An arginine on a helix, flanked by a tryptophan and an alanine, marks this site on FhuF, a ferric iron reductase from Bacillaceae involved in iron transport. A strand of the target runs nearby, and several other basic residues surround the patch.

Target sequence: MSLPFVQKQSEQIEATNLILPETCEAYIHKLGKAIDSPSLLVSASQFSKWYARAFACRALKLQTTDGKCIDVSLEKTIIHIDSAGDKWKQEIELLSRKPITASWDETIYKVFCDHLTPIWRTLNEITKIPMPTLWENTAVRVFSLYEKAFAKNADMKFRDQLNKDLHYLVYEASGELFGETSNPLYPFYTGDAGTRRRKTCCFYYKTGEGNYCTACPKVCEKS

Starting minibinder, 65 residues: MEDKRVIVSLEEEPDDDDLYLFSVKIEDKNGNSREYFFFAFKDDIDDAIKKILERYKGVDYEIKL

The predicted pose of the binder on its target:
């Protein structure tokens, strides 16, 4: 059977398709072919790294800078599938709207509980990728957003804001805001940014374009 | 010019893989916008940006690197 999902345009799907096992699997299979992935599990890992980076970190950044949230509902998020082999294999479109004032709790709930977490659970179901791998892929993106900006930012007031917000996300935000029983980022917030190693493998090195990621747990074992 | 503007921004340099993250924001004069995110390897950045500029030819541009 051909891939069943129907795009609004011929090359796109709504993110609502990612919480439906059959259509999510079809999408992840297509993605896997584009990156020379050996399995659906490896493909799901790469997807979650990219999706969390582009989508979740954008919304968190907006909350930090402006105290605002954009509409990140599944119905307003479009995933573009480039059949022509363009470098935009994973173009994510937010059906844009004017940002609105929001609390941190509102933003976390909309980004995680209502969006990422259902997708992660679907990926876990269809590929057996462990939830800790998906959450660590997510956590690395969140930590990088807040910690890497400090290395490049000469403004100490902004660095203080970034520290405050990361502390909230990791230590204070309840698991319920993430759609989990406990805060799923906290277990991975170990050591200093420069010394932190991942607890789980992201499998980037198994793709055709991939290499060991900078924090890879396998590097010490292989070198 | 048109009543739309295209802003291409570098959002993040690589950290745990080899990919740069870019955004493309298409904004009208009323503040309504669409935003796209794409990834590129270092050697592919110039080509990716050229393709975006071709896609939105005739529209006011801004590039933020």
């Amino acid at each position: 059977m051909s891939l069943p999902f129907v795009q609004k345009q011929s090359e796109q799907i709504e993110a609502t398709n990612l919480i439906l096992p059959e259509t999510c699997e079809a999408y992840i299979h297509k993605l896997g072919k584009a990156i020379d992935s050996p399995s659906l599990l490896v493909s799901a890992s790469q997807f979650s790294k990219w999706y969390a980076r582009a989508f979740a970190c954008r919304a968190l950044k907006l909350q930090t800078t402006d105290g605002k949230c954009i509409d990140v509902s599944l119905e307003k998020t479009i995933i573009h599938i480039d059949s022509a082999g363009d470098k935009w294999k994973q173009e994510i479109e937010l059906l844009s709207r004017k940002p609105i004032t929001a609390s941190w709790d509102e933003t976390i709930y909309k980004v995680f509980c209502d969006h990422l977490t259902p997708i992660w659970r679907t990926l876990n179901e269809i590929t057996k990728i462990p939830m800790p791998t998906l959450w660590e892929n997510t956590a690395v993106r969140v930590f990088s957003l807040y910690e890497k900006a400090f290395a490049k930012n000469a403004d100490m007031k902004f660095r203080d804001q970034l520290n405050k917000d990361l502390h909230y996300l990791v230590y204070e935000a309840s698991g319920e805001l993430f759609g989990e029983t406990s805060n799923p980022l906290y277990p991975f917030y170990t050591g200093d940014a420069g010394t932190r190693r991942r607890k789980t493998c992201c499998f980037y090195y198994k793709t055709g374009e991939g290499n060991y990621c900078t924090a890879c747990p396998k590097v010490c074992e292989k070198s | 010019m048109e009543d739309k503007r295209v802003i291409v921004s570098l959002e993040e340099e690589p950290d745990d893989d080899d990919l740069y993250l870019f955004s493309v924001k298409i904004e009208d004069k009323n503040g309504n916008s669409r935003e796209y995110f794409f990834f590129a390897f270092k050697d592919d950045i110039d080509d990716a940006i050229k393709k975006i500029l071709e896609r939105y030819k005739g529209v006011d541009y801004e590039i933020k690197l």

Nothing was tested at the bench, so all structures and changes in binding described here are computed predictions.

At the start, the binder's third strand paired with the target's Ile92 and Leu94. Binder residues Leu19, Leu21, Phe37 and Phe39 covered the helix around the target's Arg53, while an acidic stretch reached for its arginines and lysines. Every swap was made in the binder, and each mutant was compared with the reference, the best design up to that point.

The mutant Ser23→Ile/Glu35→Asn/Phe39→Tyr ranked far lower. Ser23 had hydrogen-bonded to the target's Arg58, Glu35 had formed a salt bridge with it, and Phe39 had rested on the target's Trp50, Arg53 and Ala54. No reliable pose emerged. Stripping Arg58 of these partners may have been costly, though the swaps could not be judged separately.

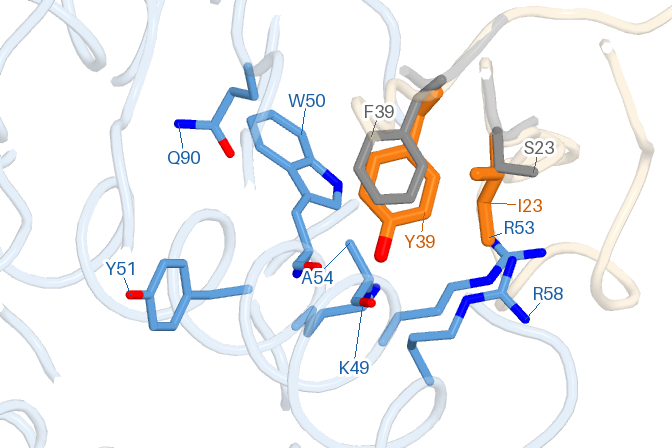
Phe39→Tyr and Ser23→Ile laid onto the earlier pose near the target's Trp50, Arg53 and Arg58, with old side chains gray, new ones orange and target residues blue. Only one of the repeated predictions is pictured each time, with dashes for its possible hydrogen bonds; the description keeps to bonds found in a majority of the models.

Glu11→Asp/Pro14→Lys/Asp16→His gave a predicted loss. Glu11 had paired with the target's Arg58 and Lys61, and Asp16 with its Arg141, while Pro14 only grazed its Arg53. The mutant's placement was uncertain, but removing an acid and adding a lysine plausibly suited this basic surface poorly.

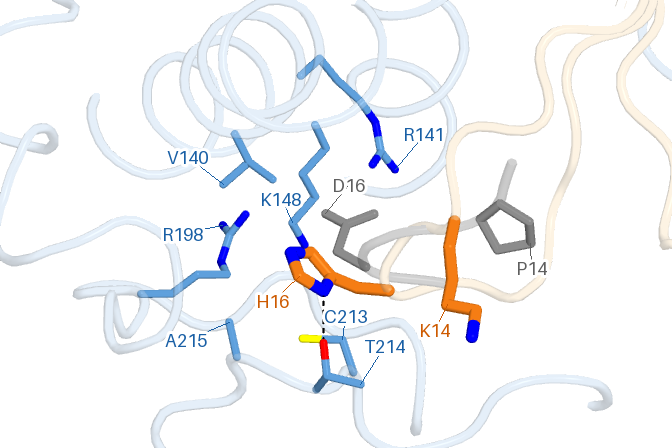
Asp16→His and Pro14→Lys near the target's Arg141 and Lys148.

Glu11→Asp/Glu12→Trp left the ranking about unchanged. The shorter Asp11 still reached the target's Arg58 but no longer its Lys61. Trp12 gave up a salt bridge to the target's Arg53 while spreading over that residue, Cys57, Ser144, Leu145 and Ala149. New packing may have offset lost polar contacts, and the reference stayed.

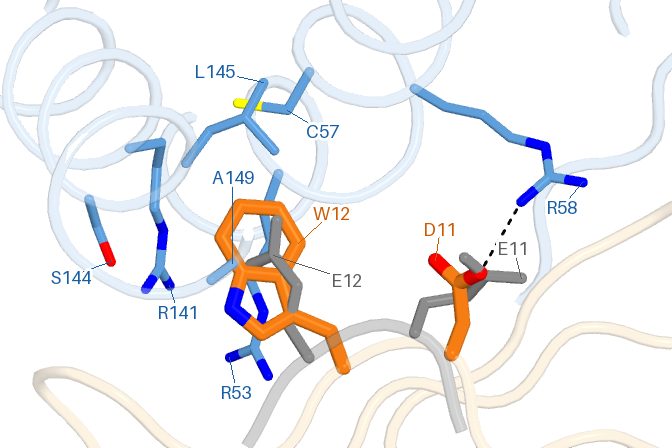
Glu12→Trp and Glu11→Asp with the target's Arg53, Arg58, Leu145 and Ala149.

Asp16→Thr/Phe38→Met was computed to be strongly unfavorable, and yielded no dependable pose. Threonine could not reproduce the salt bridge from Asp16 to the target's Arg141. Phe38 had no stable contact with the target, so any cost there may have involved the binder's own fold.

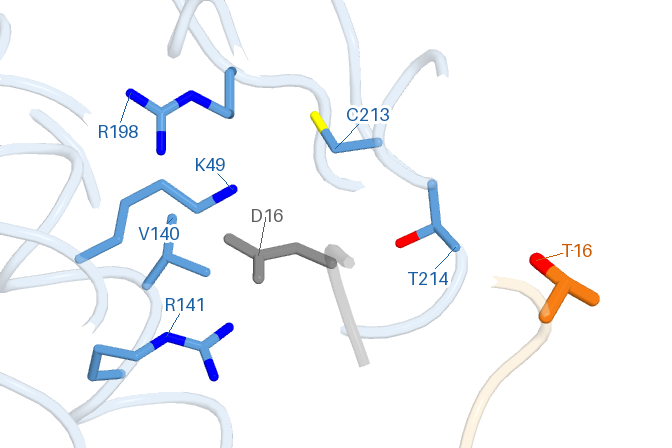
Asp16→Thr laid onto the earlier pose beside the target's Val140 and Arg141.

Leu21→Asn produced a large predicted loss. This leucine, on the second strand, had lain against the target's Arg53 and Ala54. The mutant could not be placed with confidence, suggesting that this design relied on that nonpolar contact.

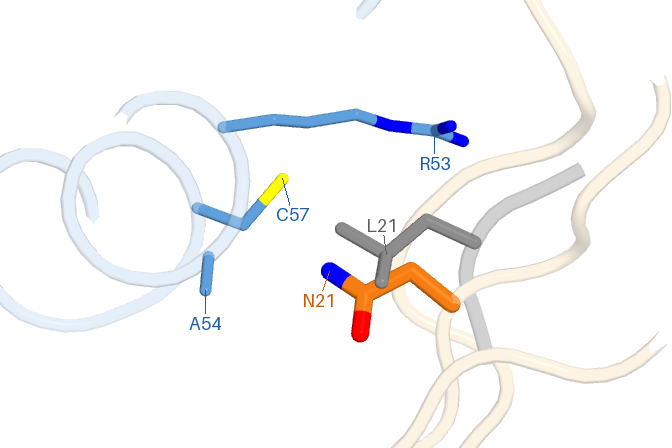
Leu21→Asn beside the target's Arg53, Ala54 and Cys57.

Leu19→Asn ranked much lower, again without a trustworthy pose. Leu19 had leaned on the target's Trp50 and hydrogen-bonded through its backbone to Arg53. A small polar amide probably made a poor cover for the tryptophan ring.

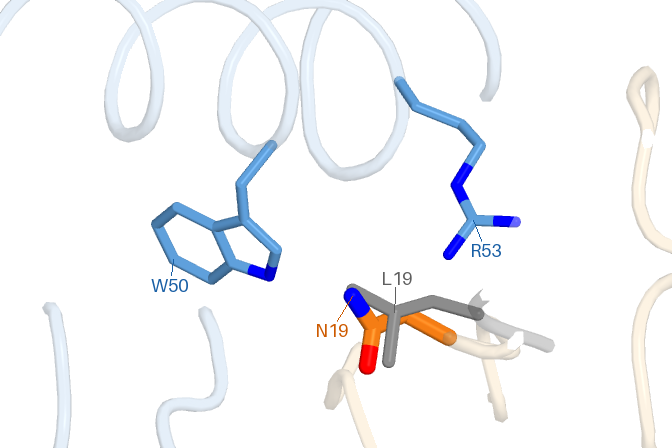
Leu19→Asn beside the target's Trp50 and Arg53.

For Asp16→Gln/Asp47→Glu, the prediction was a loss. Gln16 touched the target's Val140 and Cys213 and made a backbone hydrogen bond to its Lys49, but the salt bridge to Arg141 was gone. Binder position 47 made no lasting contact either way, which pointed tentatively to the missing charge.

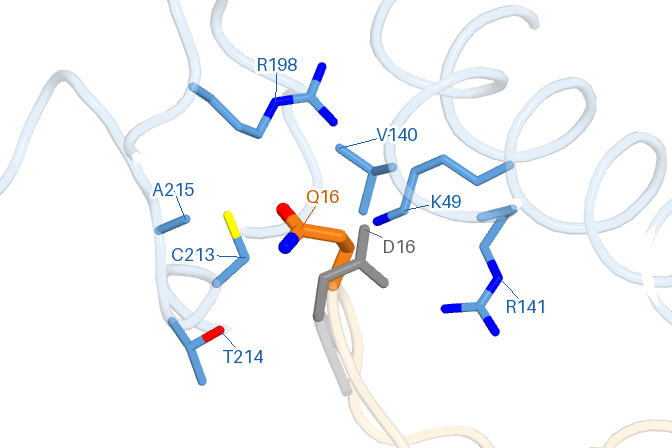
Asp16→Gln among the target's Lys49, Val140, Arg141 and Cys213.

Glu13→Asp/Phe37→Leu/Lys51→Arg ranked higher and became the reference. The pose shifted, and Asp13 paired with the target's Arg141, whereas Glu13 had reached its Lys152. Binder residues Glu12 and Asp16 lost their salt bridges. Leu37 kept the backbone pairing with the target's Ile92 and packed on Ala54 and Arg58, a smaller footprint than phenylalanine's. Arg51 came near the target's like-charged Lys89, hardly an obvious benefit. Elsewhere, the binder's Pro14 settled on the target's Lys148, and its Val24 on the target's Pro4. The rearrangement as a whole may have mattered more than any one swap.

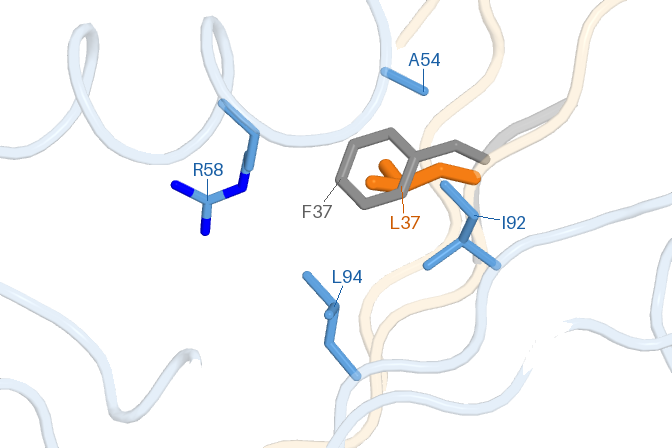
Phe37→Leu with the target's Ala54, Arg58, Ile92 and Leu94.

Asp17→Glu/Phe39→Leu brought a predicted gain and was carried forward. In the shifted pose, neither acid at binder position 17 held a steady contact. Leu39 stayed on the target's Trp50 and Arg53 but left Ala54, and the binder's Asp13 lost its bridge to the target's Arg141. These contacts did not explain the gain.

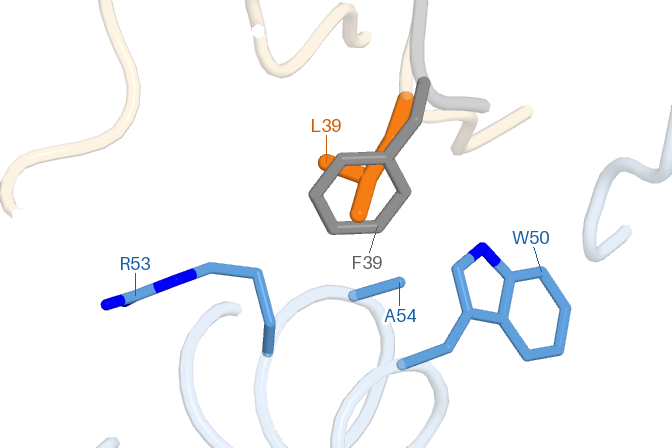
Phe39→Leu against the target's Trp50, Arg53 and Ala54.

Tyr36→Glu was computed to be highly unfavorable. The tyrosine, on the third strand, had packed against the target's Leu3, Pro4 and Glu93. No credible pose remained, probably because glutamate removed the ring and brought a negative charge close to Glu93.

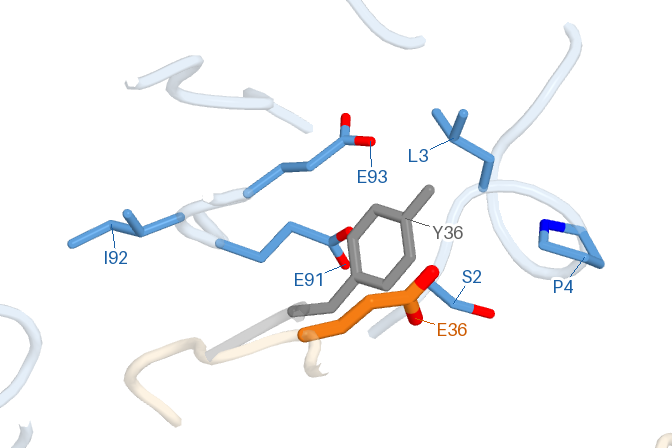
Tyr36→Glu near the target's Leu3, Pro4 and Glu93.

The mutant Pro14→Lys/Tyr36→Phe/Leu39→Phe ranked lower. Pro14 had nestled against the target's Arg53, Lys148 and Ala149, whereas lysine only brushed Arg53. As the pose moved, Phe36 lay on the target's Glu91 and Glu93, away from Leu3 and Pro4. Phe39 regained the target's Ala54 and paired with the backbone of Gln90, which apparently did not make up for the losses.

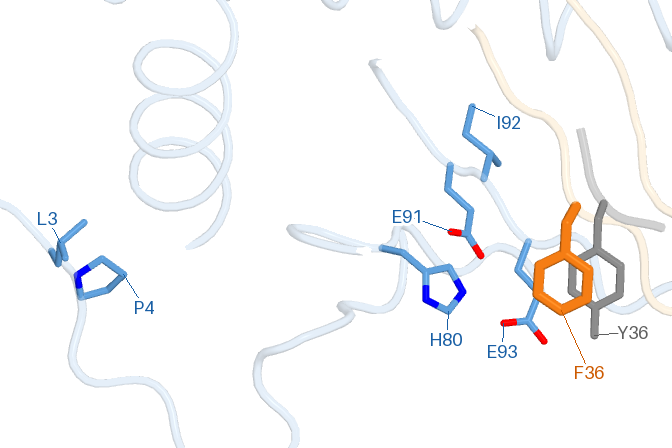
Tyr36→Phe with the target's Leu3, Pro4, Glu91 and Glu93.

Glu11→Asp/Asn30→Gln/Arg55→Phe came out as a predicted loss. Asp11 preserved the salt bridge to the target's Lys61, and binder position 30 remained peripheral. Arg55, on the binder's helix, had packed along the target's Ser2, Leu3 and Pro4 and hydrogen-bonded to the Leu3 backbone. Phenylalanine, which has no side-chain donor, touched only Ser2, making it the likeliest cause.

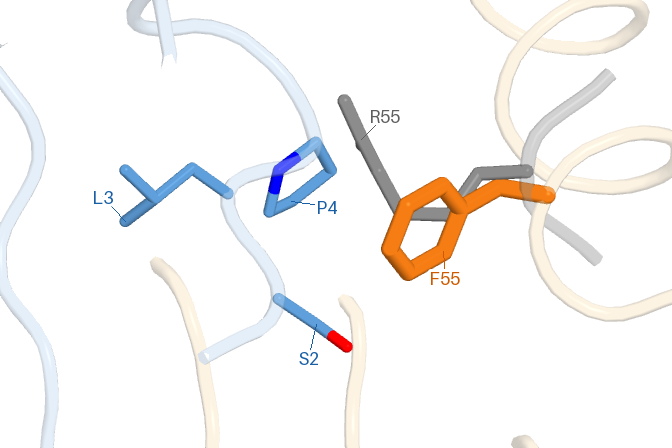
Arg55→Phe beside the target's Ser2, Leu3 and Pro4.

Ala48→Val was computed to be favorable, giving a new reference. The alanine, also on the binder's helix, had scarcely reached the target's Pro4 and Phe5. Valine packed against Phe5, its extra methyl groups presumably filling a gap, and the binder's Tyr36 picked up contact with the target's Glu91.

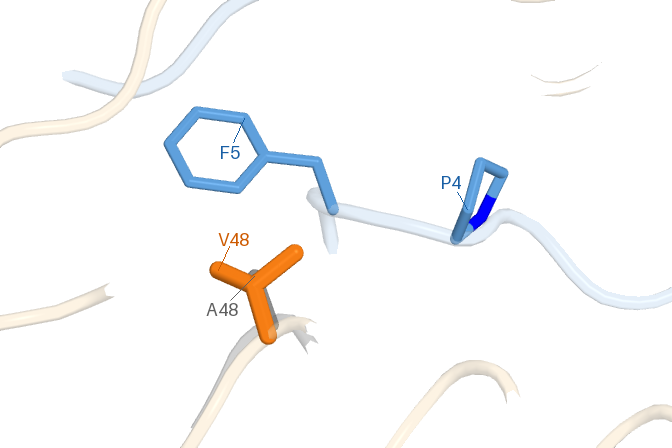
Ala48→Val next to the target's Pro4 and Phe5.

Leu21→Asn, tried on this newer background, ranked about level and was not kept. Leu21 now touched only the target's Arg53, and asparagine did the same, while the binder's Leu39 picked up the target's Ala54. The swap that had been so damaging earlier was tolerated, perhaps because the interface had come to depend less on this position.

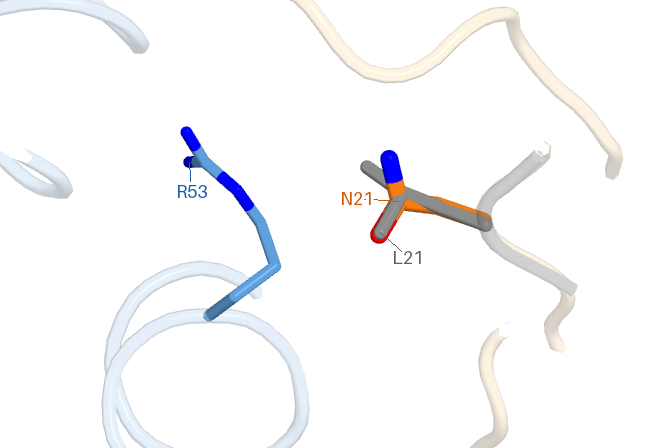
Leu21→Asn against the target's Arg53.

With Lys25→Ile came a predicted gain, and the mutant became the reference. The lysine, on the second strand, had sat close to the target's Arg58. Isoleucine removed that likely repulsion and packed on the target's Arg97, whose long side chain offers some nonpolar surface. The binder's Ser33 moved its backbone pairing from the target's Ser96 to Arg97, and the binder's Glu35 also came to rest on Arg97.

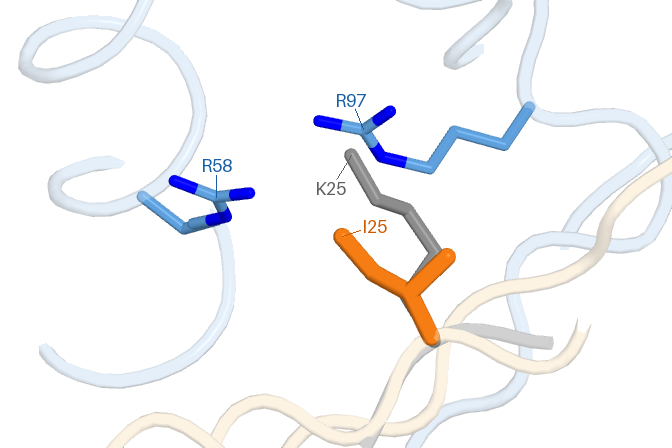
Lys25→Ile with the target's Arg58 and Arg97.

Phe38→Val ranked far lower. By now Phe38 lay on the target's Phe5 and Glu91, and valine kept Glu91 but exchanged Phe5 for Val6. The binder's Val24 slipped off the target's Pro4, and its Pro14 and Asp15 lost hold of the target's Arg53. New salt bridges from the binder's Glu11 and Asp13 did not compensate, suggesting that the ring had helped seat the whole interface.

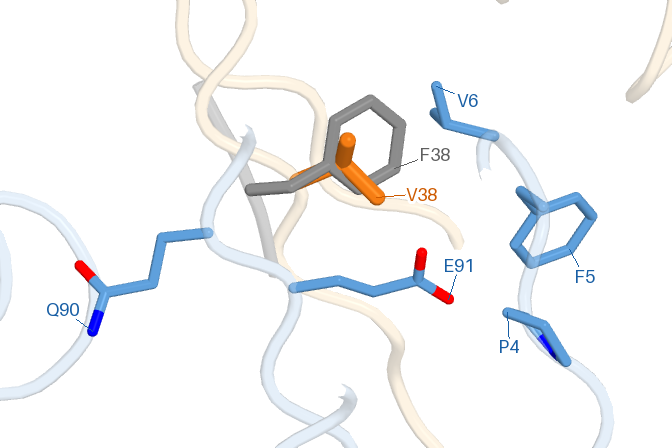
Phe38→Val with the target's Phe5, Val6 and Glu91.

The best design overall carried Glu13→Asp/Asp17→Glu/Lys25→Ile/Phe37→Leu/Phe39→Leu/Ala48→Val/Lys51→Arg. It ranked far higher than the start, and its interface was predicted with confidence.

Final sequence: MEDKRVIVSLEEDPDDEDLYLFSVIIEDKNGNSREYLFLAFKDDIDDVIKRILERYKGVDYEIKL

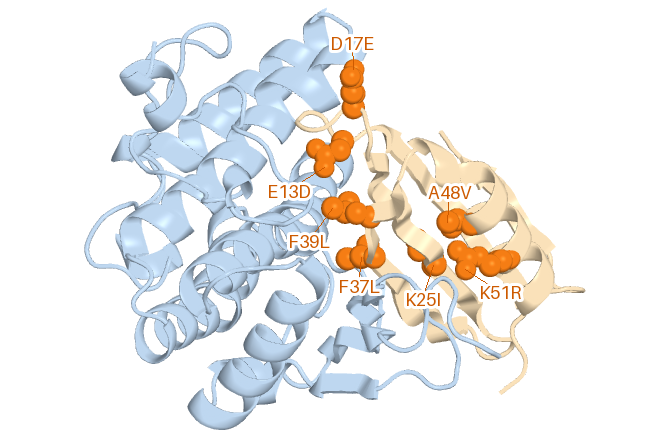
The final complex, with the target pale blue, the binder pale orange and side chains that differ from the start as orange spheres.

Against this target, the predictions favored a binder strand paired with the target's Ile92, Leu94 and Arg97, with nonpolar side chains alongside. Binder Leu37 and Leu39, each introduced with other swaps, covered the helix bearing the target's Trp50, Arg53 and Arg58. The target's N-terminal Pro4 and Phe5 were best served by binder aromatics at 36 and 38 and valine at 48, with Arg55 donating hydrogen bonds to the nearby target backbone. The target's basic residues were met by binder acids at 11, 13, 15 and 35, with proline at 14 and isoleucine at 25 packing against them.

The predictions argued against a binder lysine beside the target's Arg58, an acid at binder position 36 and a small side chain at 38. Asparagine at binder position 19 was costly in the starting pose, while at 21 its cost depended on the rest of the design.